# Nanobody recognition of a ricin B lectin domain-containing protein

The starting design was a nanobody that faced a ricin B lectin domain-containing protein from Herbiconiux, mainly through its CDR2 loop.

Target: MSQLTSLDRLPWRHGDRTHYEHGGQRYFLAASNGTTWVLGDGDTGRTLAILRVDENQGTQHWTLRGPAHDLSGESWLLLLAAV

Starting design: QVQLVESGGGLVQAGGSLRLSCAVSGRTSSVKVTGWFRQAPGKEREFVAGIRRLGGATYVADSAKGRFTISRDNAKNSVYLQMDSLKPEDTALYYCAASTSNGVSDPPEPGDFDYWGQGTQVTVSS

Predicted structure:
Amino acid sequence: MSQLTSLDRLPWRHGDRTHYEHGGQRYFLAASNGTTWVLGDGDTGRTLAILRVDENQGTQHWTLRGPAHDLSGESWLLLLAAV
Amino acid sequence: QVQLVESGGGLVQAGGSLRLSCAVSGRTSSVKVTGWFRQAPGKEREFVAGIRRLGGATYVADSAKGRFTISRDNAKNSVYLQMDSLKPEDTALYYCAASTSNGVSDPPEPGDFDYWGQGTQVTVSS
């Protein structure tokens, strides 16, 4: 199982999931579309949050939002690290 | 208004490696997907690998999975195809292509792409 810090890309195909561990917890990421990903609990399959990207004047802006998360920043990896 | 220049092709023995580069210039912010296609003589152009600009998500065709890796250097506006464990059947003209739309097919098809490079030849000898 890969650690979060070893991830270097997000999944493209909806049927492909990226699985990782962070802080003793198992997670997955699954593409919803070209700018949206589902962050899920790797053990239960429950959706934890939605990761989104948009672009404003050439700068990428990421959000990670769910019942327990309301994060934003310029690095998707840092947002996932704060889960 | 987008230009693509491939480099890095050549002759290599089976089991060897090559790294292809695609330099993207012009209105680079309009490019949403950059991909590699290849065409062997007598065959149709087929998708090899792609990378999305927003988020950097990647897709590698089943024939290349585990052997080829696509990556992007945003500072250089360049996309790379690392090809390892090359086989004679990988011999082809490799094209870099760019789409201005996030809505490409699954798998991406040539018709999804608006701009094309001239191609770089990869020849894998047995």

Numbering runs sequentially along each chain, without an antibody scheme. The binder's V33, R52, A57, Y59 and V104 surrounded the target's W12, and its Y59 and D106 engaged the neighbouring R13. Binder R53 and L54 reached a second patch, at target E55 and Q60. All structures and binding outcomes described here were computed, and none was measured.

## Around target W12 and R13

The first step, V33F, replaced a CDR1 valine that rested against target W12. Given this mutation, the binder was predicted to bind far worse. No reliable pose emerged, possibly because a phenyl ring was too large for the space beside the tryptophan.

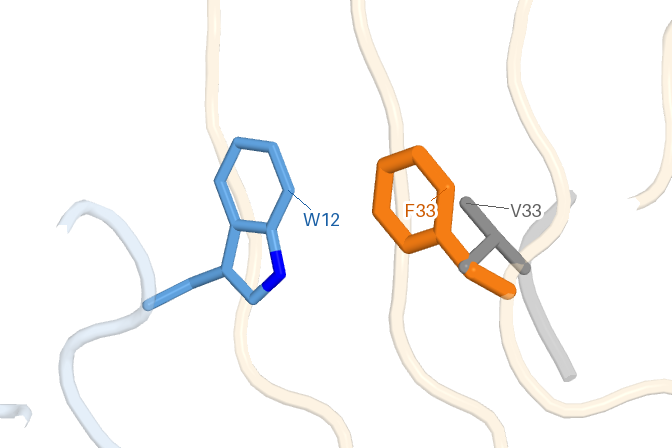
V33F beside target W12, with the old side chain in gray, the new one in orange and the target in blue. Here and below, any dashes link polar atoms that lie close in one sampled model; only those that persist from model to model count as bonds in the text.

Step 2 combined A57M and Y59D in CDR2. The alanine had touched target L10 and W12, while the tyrosine lay against W12 and R13 and hydrogen-bonded to the latter. The computed effect on binding was negative, and the pose became uncertain. Added bulk or the loss of the aromatic ring could have been responsible.

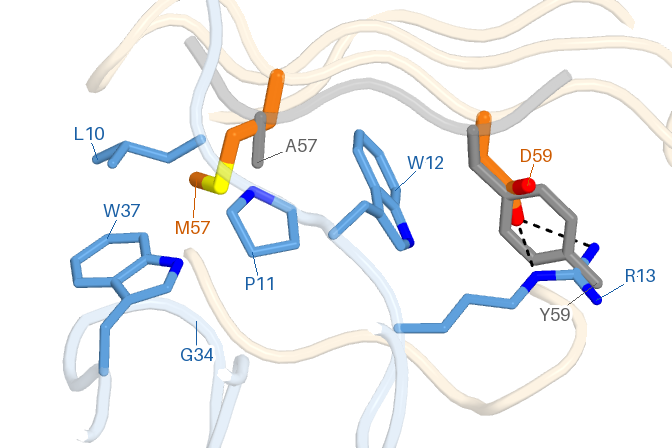
A57M and Y59D with target L10, W12 and R13.

In step 3, D106N removed the charge of a CDR3 aspartate that formed a salt bridge with target R13. Relative to the running best, it seemed in the model to disfavor complex formation. The binder could not be placed with confidence. Because asparagine has nearly the same shape, the result suggested that the charge mattered.

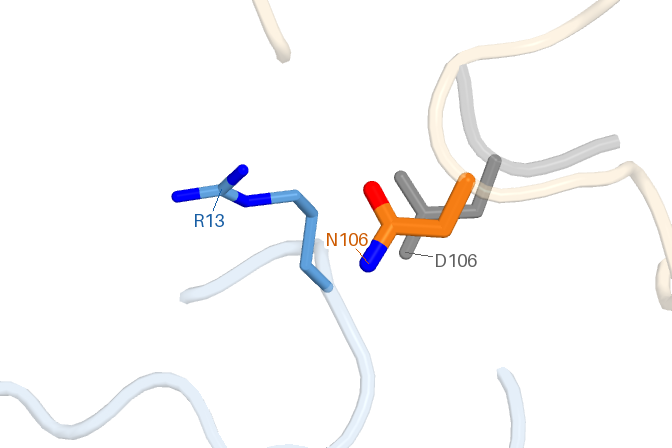
D106N beside target R13.

Step 4 introduced G56Y and A57W, where the glycine had grazed target R9 and L10 and the alanine had met L10 and W12. Much poorer binding was predicted, with no dependable pose. Two large rings probably crowded the target's loop, although their separate effects were unresolved.

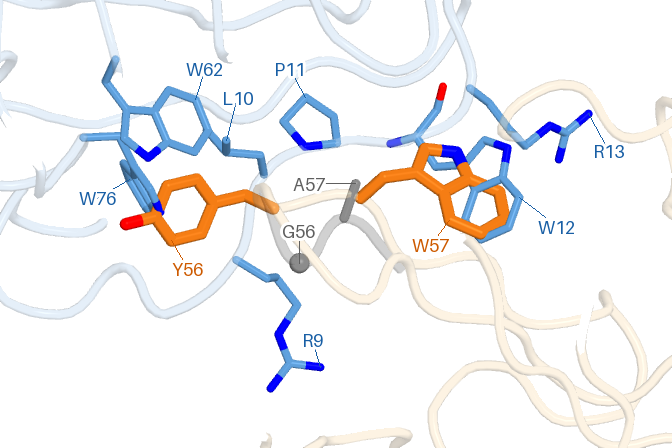
G56Y and A57W laid onto the earlier design's pose, near target R9, L10 and W12.

## The CDR2 and CDR3 loops

Step 5, R52Q, shortened a CDR2 arginine that lay along target W12 and G34. Its predicted effect was negative, and the complex was poorly defined. Arginine can lay its flat, charged end against an aromatic ring, an interaction that glutamine may not have replaced.

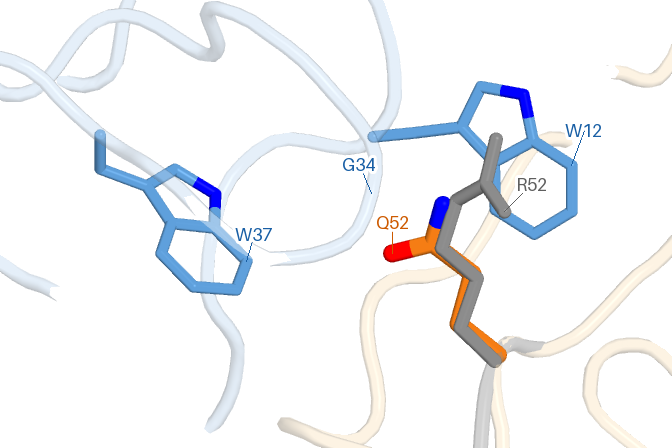
R52Q with target W12, G34 and W37.

Step 6 paired G103D with P110A, at two CDR3 positions without lasting target contacts. In the model, the pair seemed to favor complex formation, and both mutations were carried forward. Neither new residue made a steady contact, although binder T58 gained a hydrogen bond to target R9. A change in loop conformation was possible, but the contacts did not explain the gain or assign it to either mutation.

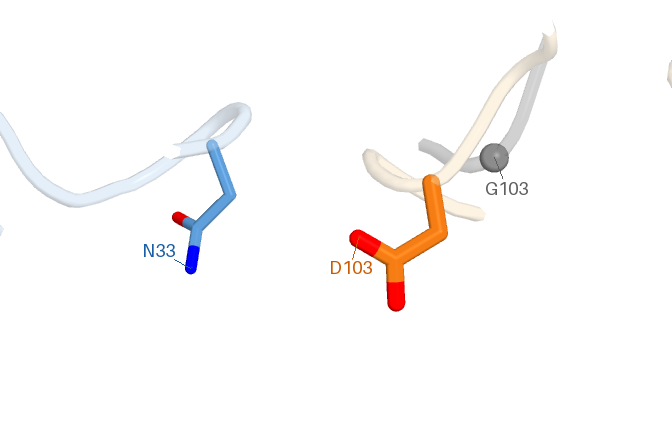
G103D near target N33.

Step 7 tested A57W alone on the new running best, whose alanine touched target W12. The binder was expected to bind far worse, and no convincing pose was found. Tryptophan here was thus sufficient for a large predicted loss, probably because it overfilled a close approach between the chains.

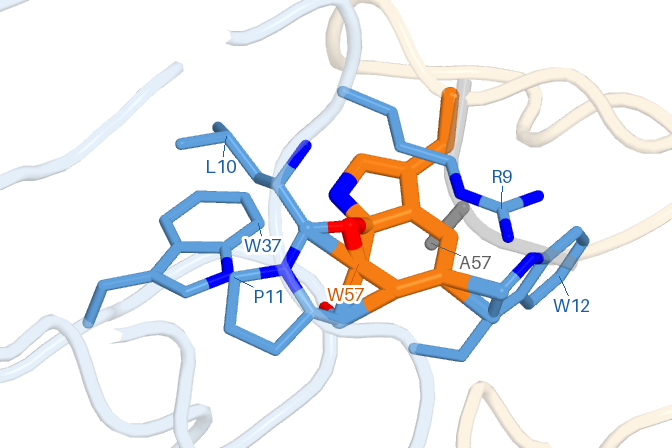
A57W with target L10, P11 and W12.

Step 8 combined R52G with N102Y. The arginine had contacted target W12 and G34, and the CDR3 asparagine had brushed G34 and T35. The computed effect was strongly negative, leaving the pose unresolved. Losing the arginine plausibly uncovered part of W12, but the added tyrosine could also have interfered.

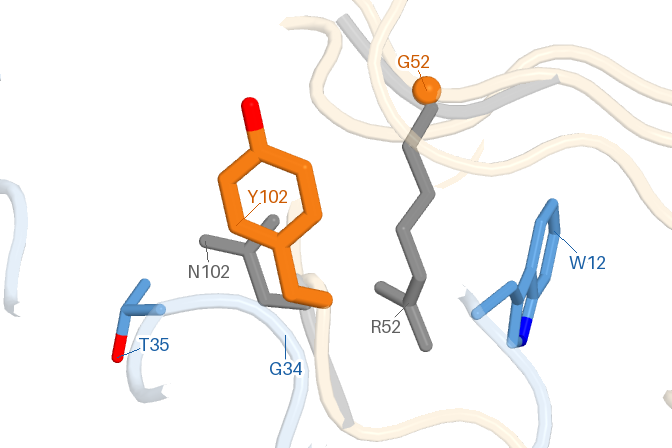
R52G and N102Y laid onto the earlier design's pose, with target W12, G34 and T35.

## The tip of CDR2 and its neighbours

In step 9, L54I altered a leucine that sat against target V53, E55 and Q60. The mutation seemed to disfavor the modelled complex, which lacked a reliable pose. Isoleucine is similarly hydrophobic but branches nearer the backbone, a shape that may have suited this turn poorly.

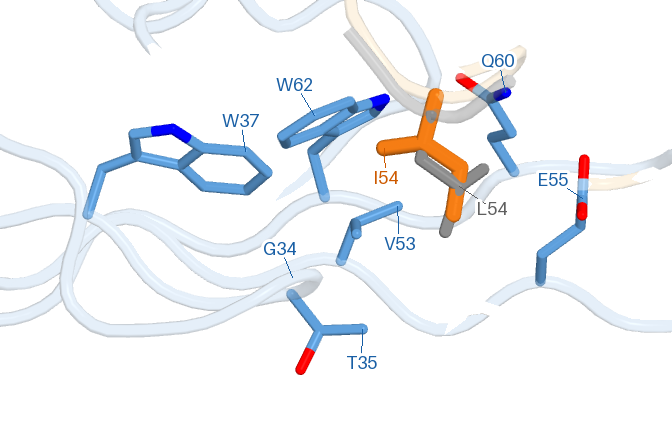
L54I with target V53, E55 and Q60.

Step 10, G55A, added a methyl group to a glycine whose backbone hydrogen-bonded to that of target L10. Weaker binding was predicted, and the binder's placement was uncertain. The site may have required glycine's small size or its unusual backbone freedom.

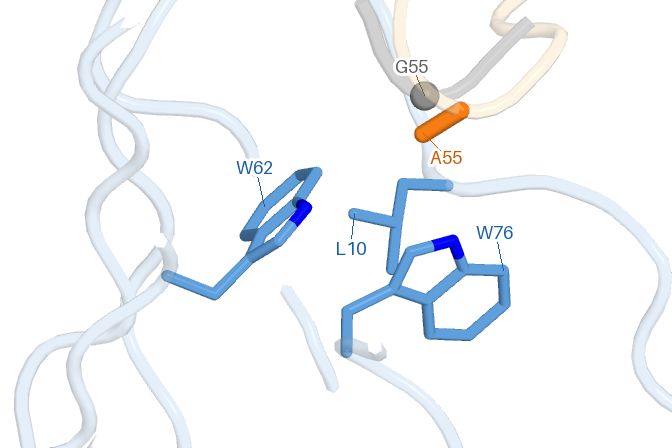
G55A with target L10, W62 and W76.

Step 11 made A57L and N102D, replacing the alanine against target W12 and the asparagine that lightly touched G34 and T35. The predicted effect was strongly negative, with no trustworthy pose. This agreed with the other enlargements of binder position 57, although the new charge at 102 could have contributed.

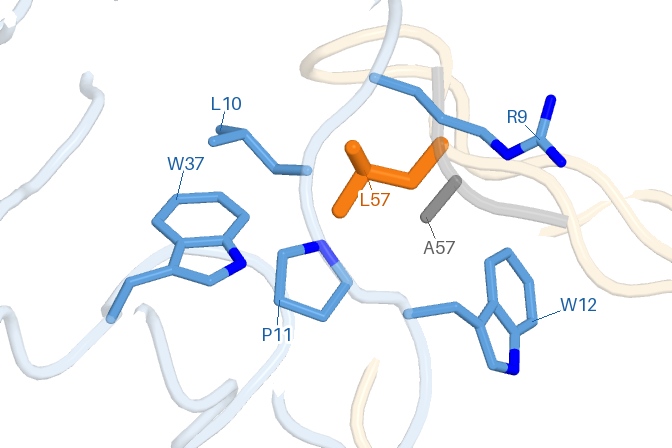
A57L with target L10, P11 and W12.

Step 12 joined L54I to Y59G. The leucine had met target V53, E55 and Q60, and the tyrosine had covered W12 and hydrogen-bonded to R13. Relative to the running best, the pair seemed to disfavor complex formation strongly, and the model settled on no pose. The loss exceeded that of L54I alone, suggesting an additional cost for removing the tyrosine.

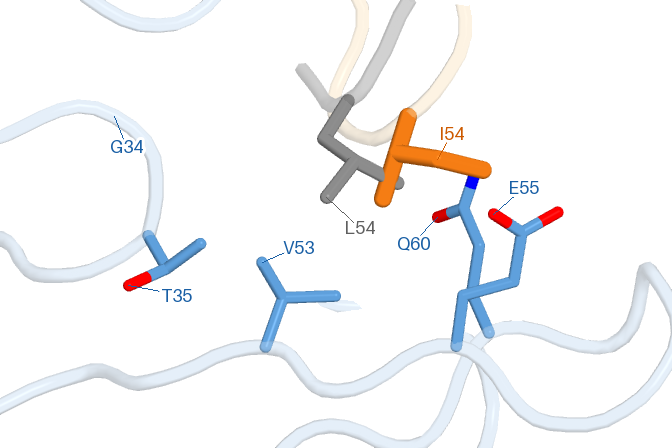
L54I with target V53, E55 and Q60.

## From target H14 to Q60

Step 13, D106E, lengthened an aspartate that by then only skimmed target R13 and H14. With this mutation the binder was predicted to bind better, and it became the running best. The glutamate hydrogen-bonded to the backbone of target H14, while binder L54 lost contact with target V53. The extra methylene probably supplied reach while preserving the charge that D106N had removed.

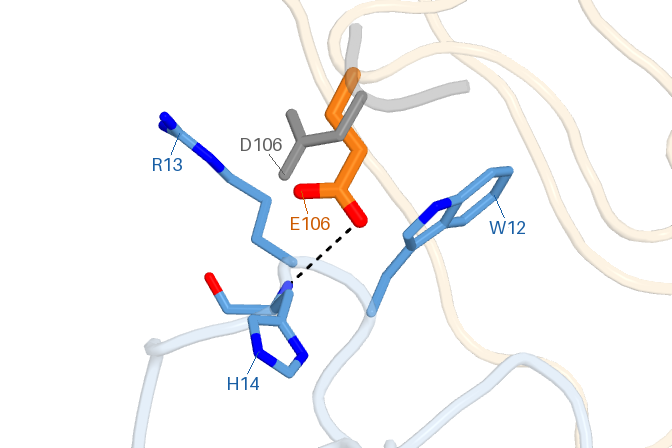
D106E with target W12, R13 and H14.

Step 14 combined G50T and Y59T. The glycine had made marginal contact with target W12, whereas the tyrosine engaged both W12 and R13. The computed effect was strongly negative, and no credible pose remained. Every replacement of Y59 had accompanied a loss, consistent with a need for its ring, but none had been tested alone.

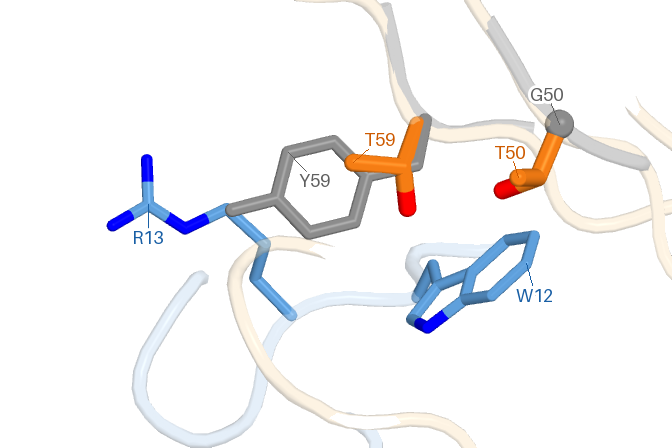
G50T and Y59T laid onto the earlier design's pose, with target W12 and R13.

In step 15, R52I replaced the arginine beside target W12 and G34. It seemed to disfavor the modelled complex strongly, leaving the binder without a defined position. Together with the glutamine and glycine variants, this suggested a need for arginine's length or charge that hydrophobicity alone could not meet.

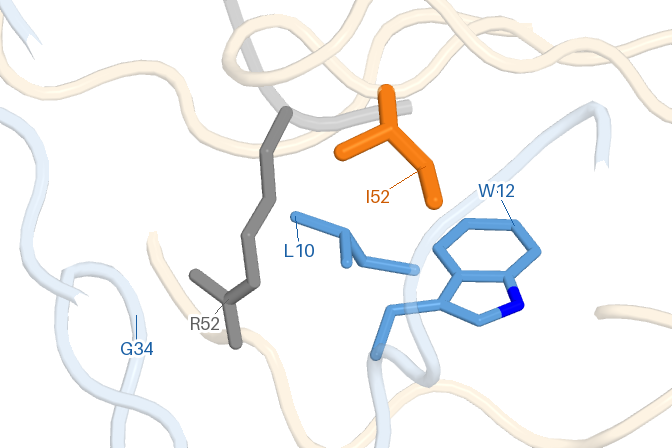
R52I with target L10, W12 and G34.

Step 16, L54N, put a polar amide in place of the leucine against target E55 and Q60. The binder was predicted to bind far better, and the mutation was retained. The asparagine hydrogen-bonded to target Q60 and the backbone of G34, and touched V53. Binder K32 gained a salt bridge with target E55, while binder R53 and G55 exchanged their hydrogen bonds to Q60 for bonds to the backbones of target G58 and L10, respectively. This largely polar patch apparently suited a hydrogen-bonding side chain better than leucine or isoleucine.

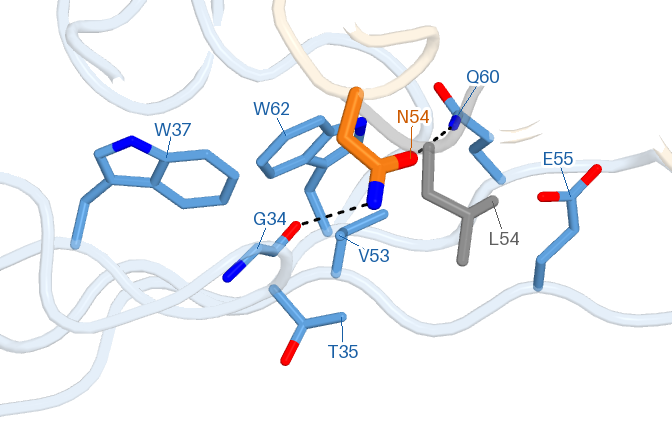
L54N with target G34, V53, E55 and Q60.

Step 17 tried G55A in this background, where the glycine again bonded to the backbone of target L10. The predicted effect was strongly negative. The alanine kept that bond and gained contacts with target L10, W62 and W76, but binder D62 lost its salt bridge to target R13 and binder E106 lost a hydrogen bond to H14. The methyl group may have wedged against the target and shifted the binder, at the expense of distant interactions.

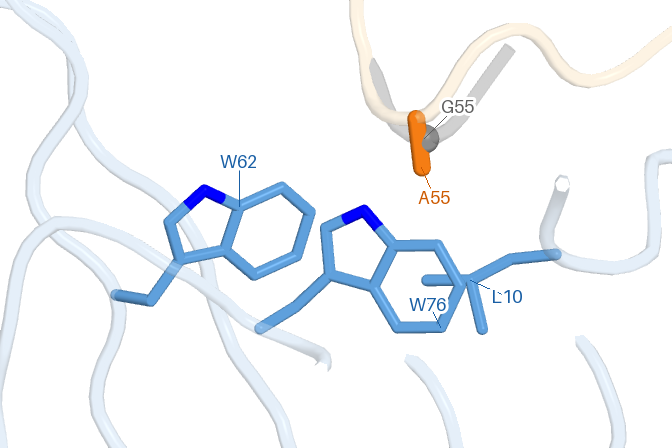
G55A with target L10, W62 and W76.

## The assembled interface

The best design overall came from step 16 and carried L54N, G103D, D106E and P110A. It had a confidently modelled interface and was predicted to bind far better than the starting design.

Final design: QVQLVESGGGLVQAGGSLRLSCAVSGRTSSVKVTGWFRQAPGKEREFVAGIRRNGGATYVADSAKGRFTISRDNAKNSVYLQMDSLKPEDTALYYCAASTSNDVSEPPEAGDFDYWGQGTQVTVSS

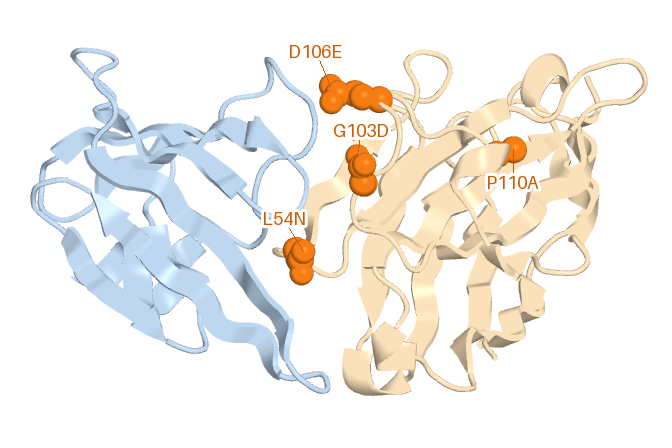
The final complex, with the target in pale blue, the binder in pale orange and the side chains that differ from the start as orange spheres.

The predictions favored close enclosure of target W12 by the binder's compact V33 and A57, long R52 and aromatic Y59, with V104 and P108 completing the surround. Target R13 and H14 suited acidic partners, namely framework D62 and a glutamate at binder position 106, although binder K65 left a like charge near R13. At the second patch, the models favored an asparagine at binder position 54 to bridge target G34 and Q60, with binder K32 and R53 pairing with target E55. Glycine was preferred at binder position 55, against the backbone of target L10.

The changes to avoid, according to the predictions, were added bulk at binder positions 33, 55 and 57, isoleucine at 54, replacement of R52, loss of the charge at 106 and, less certainly, removal of the Y59 ring.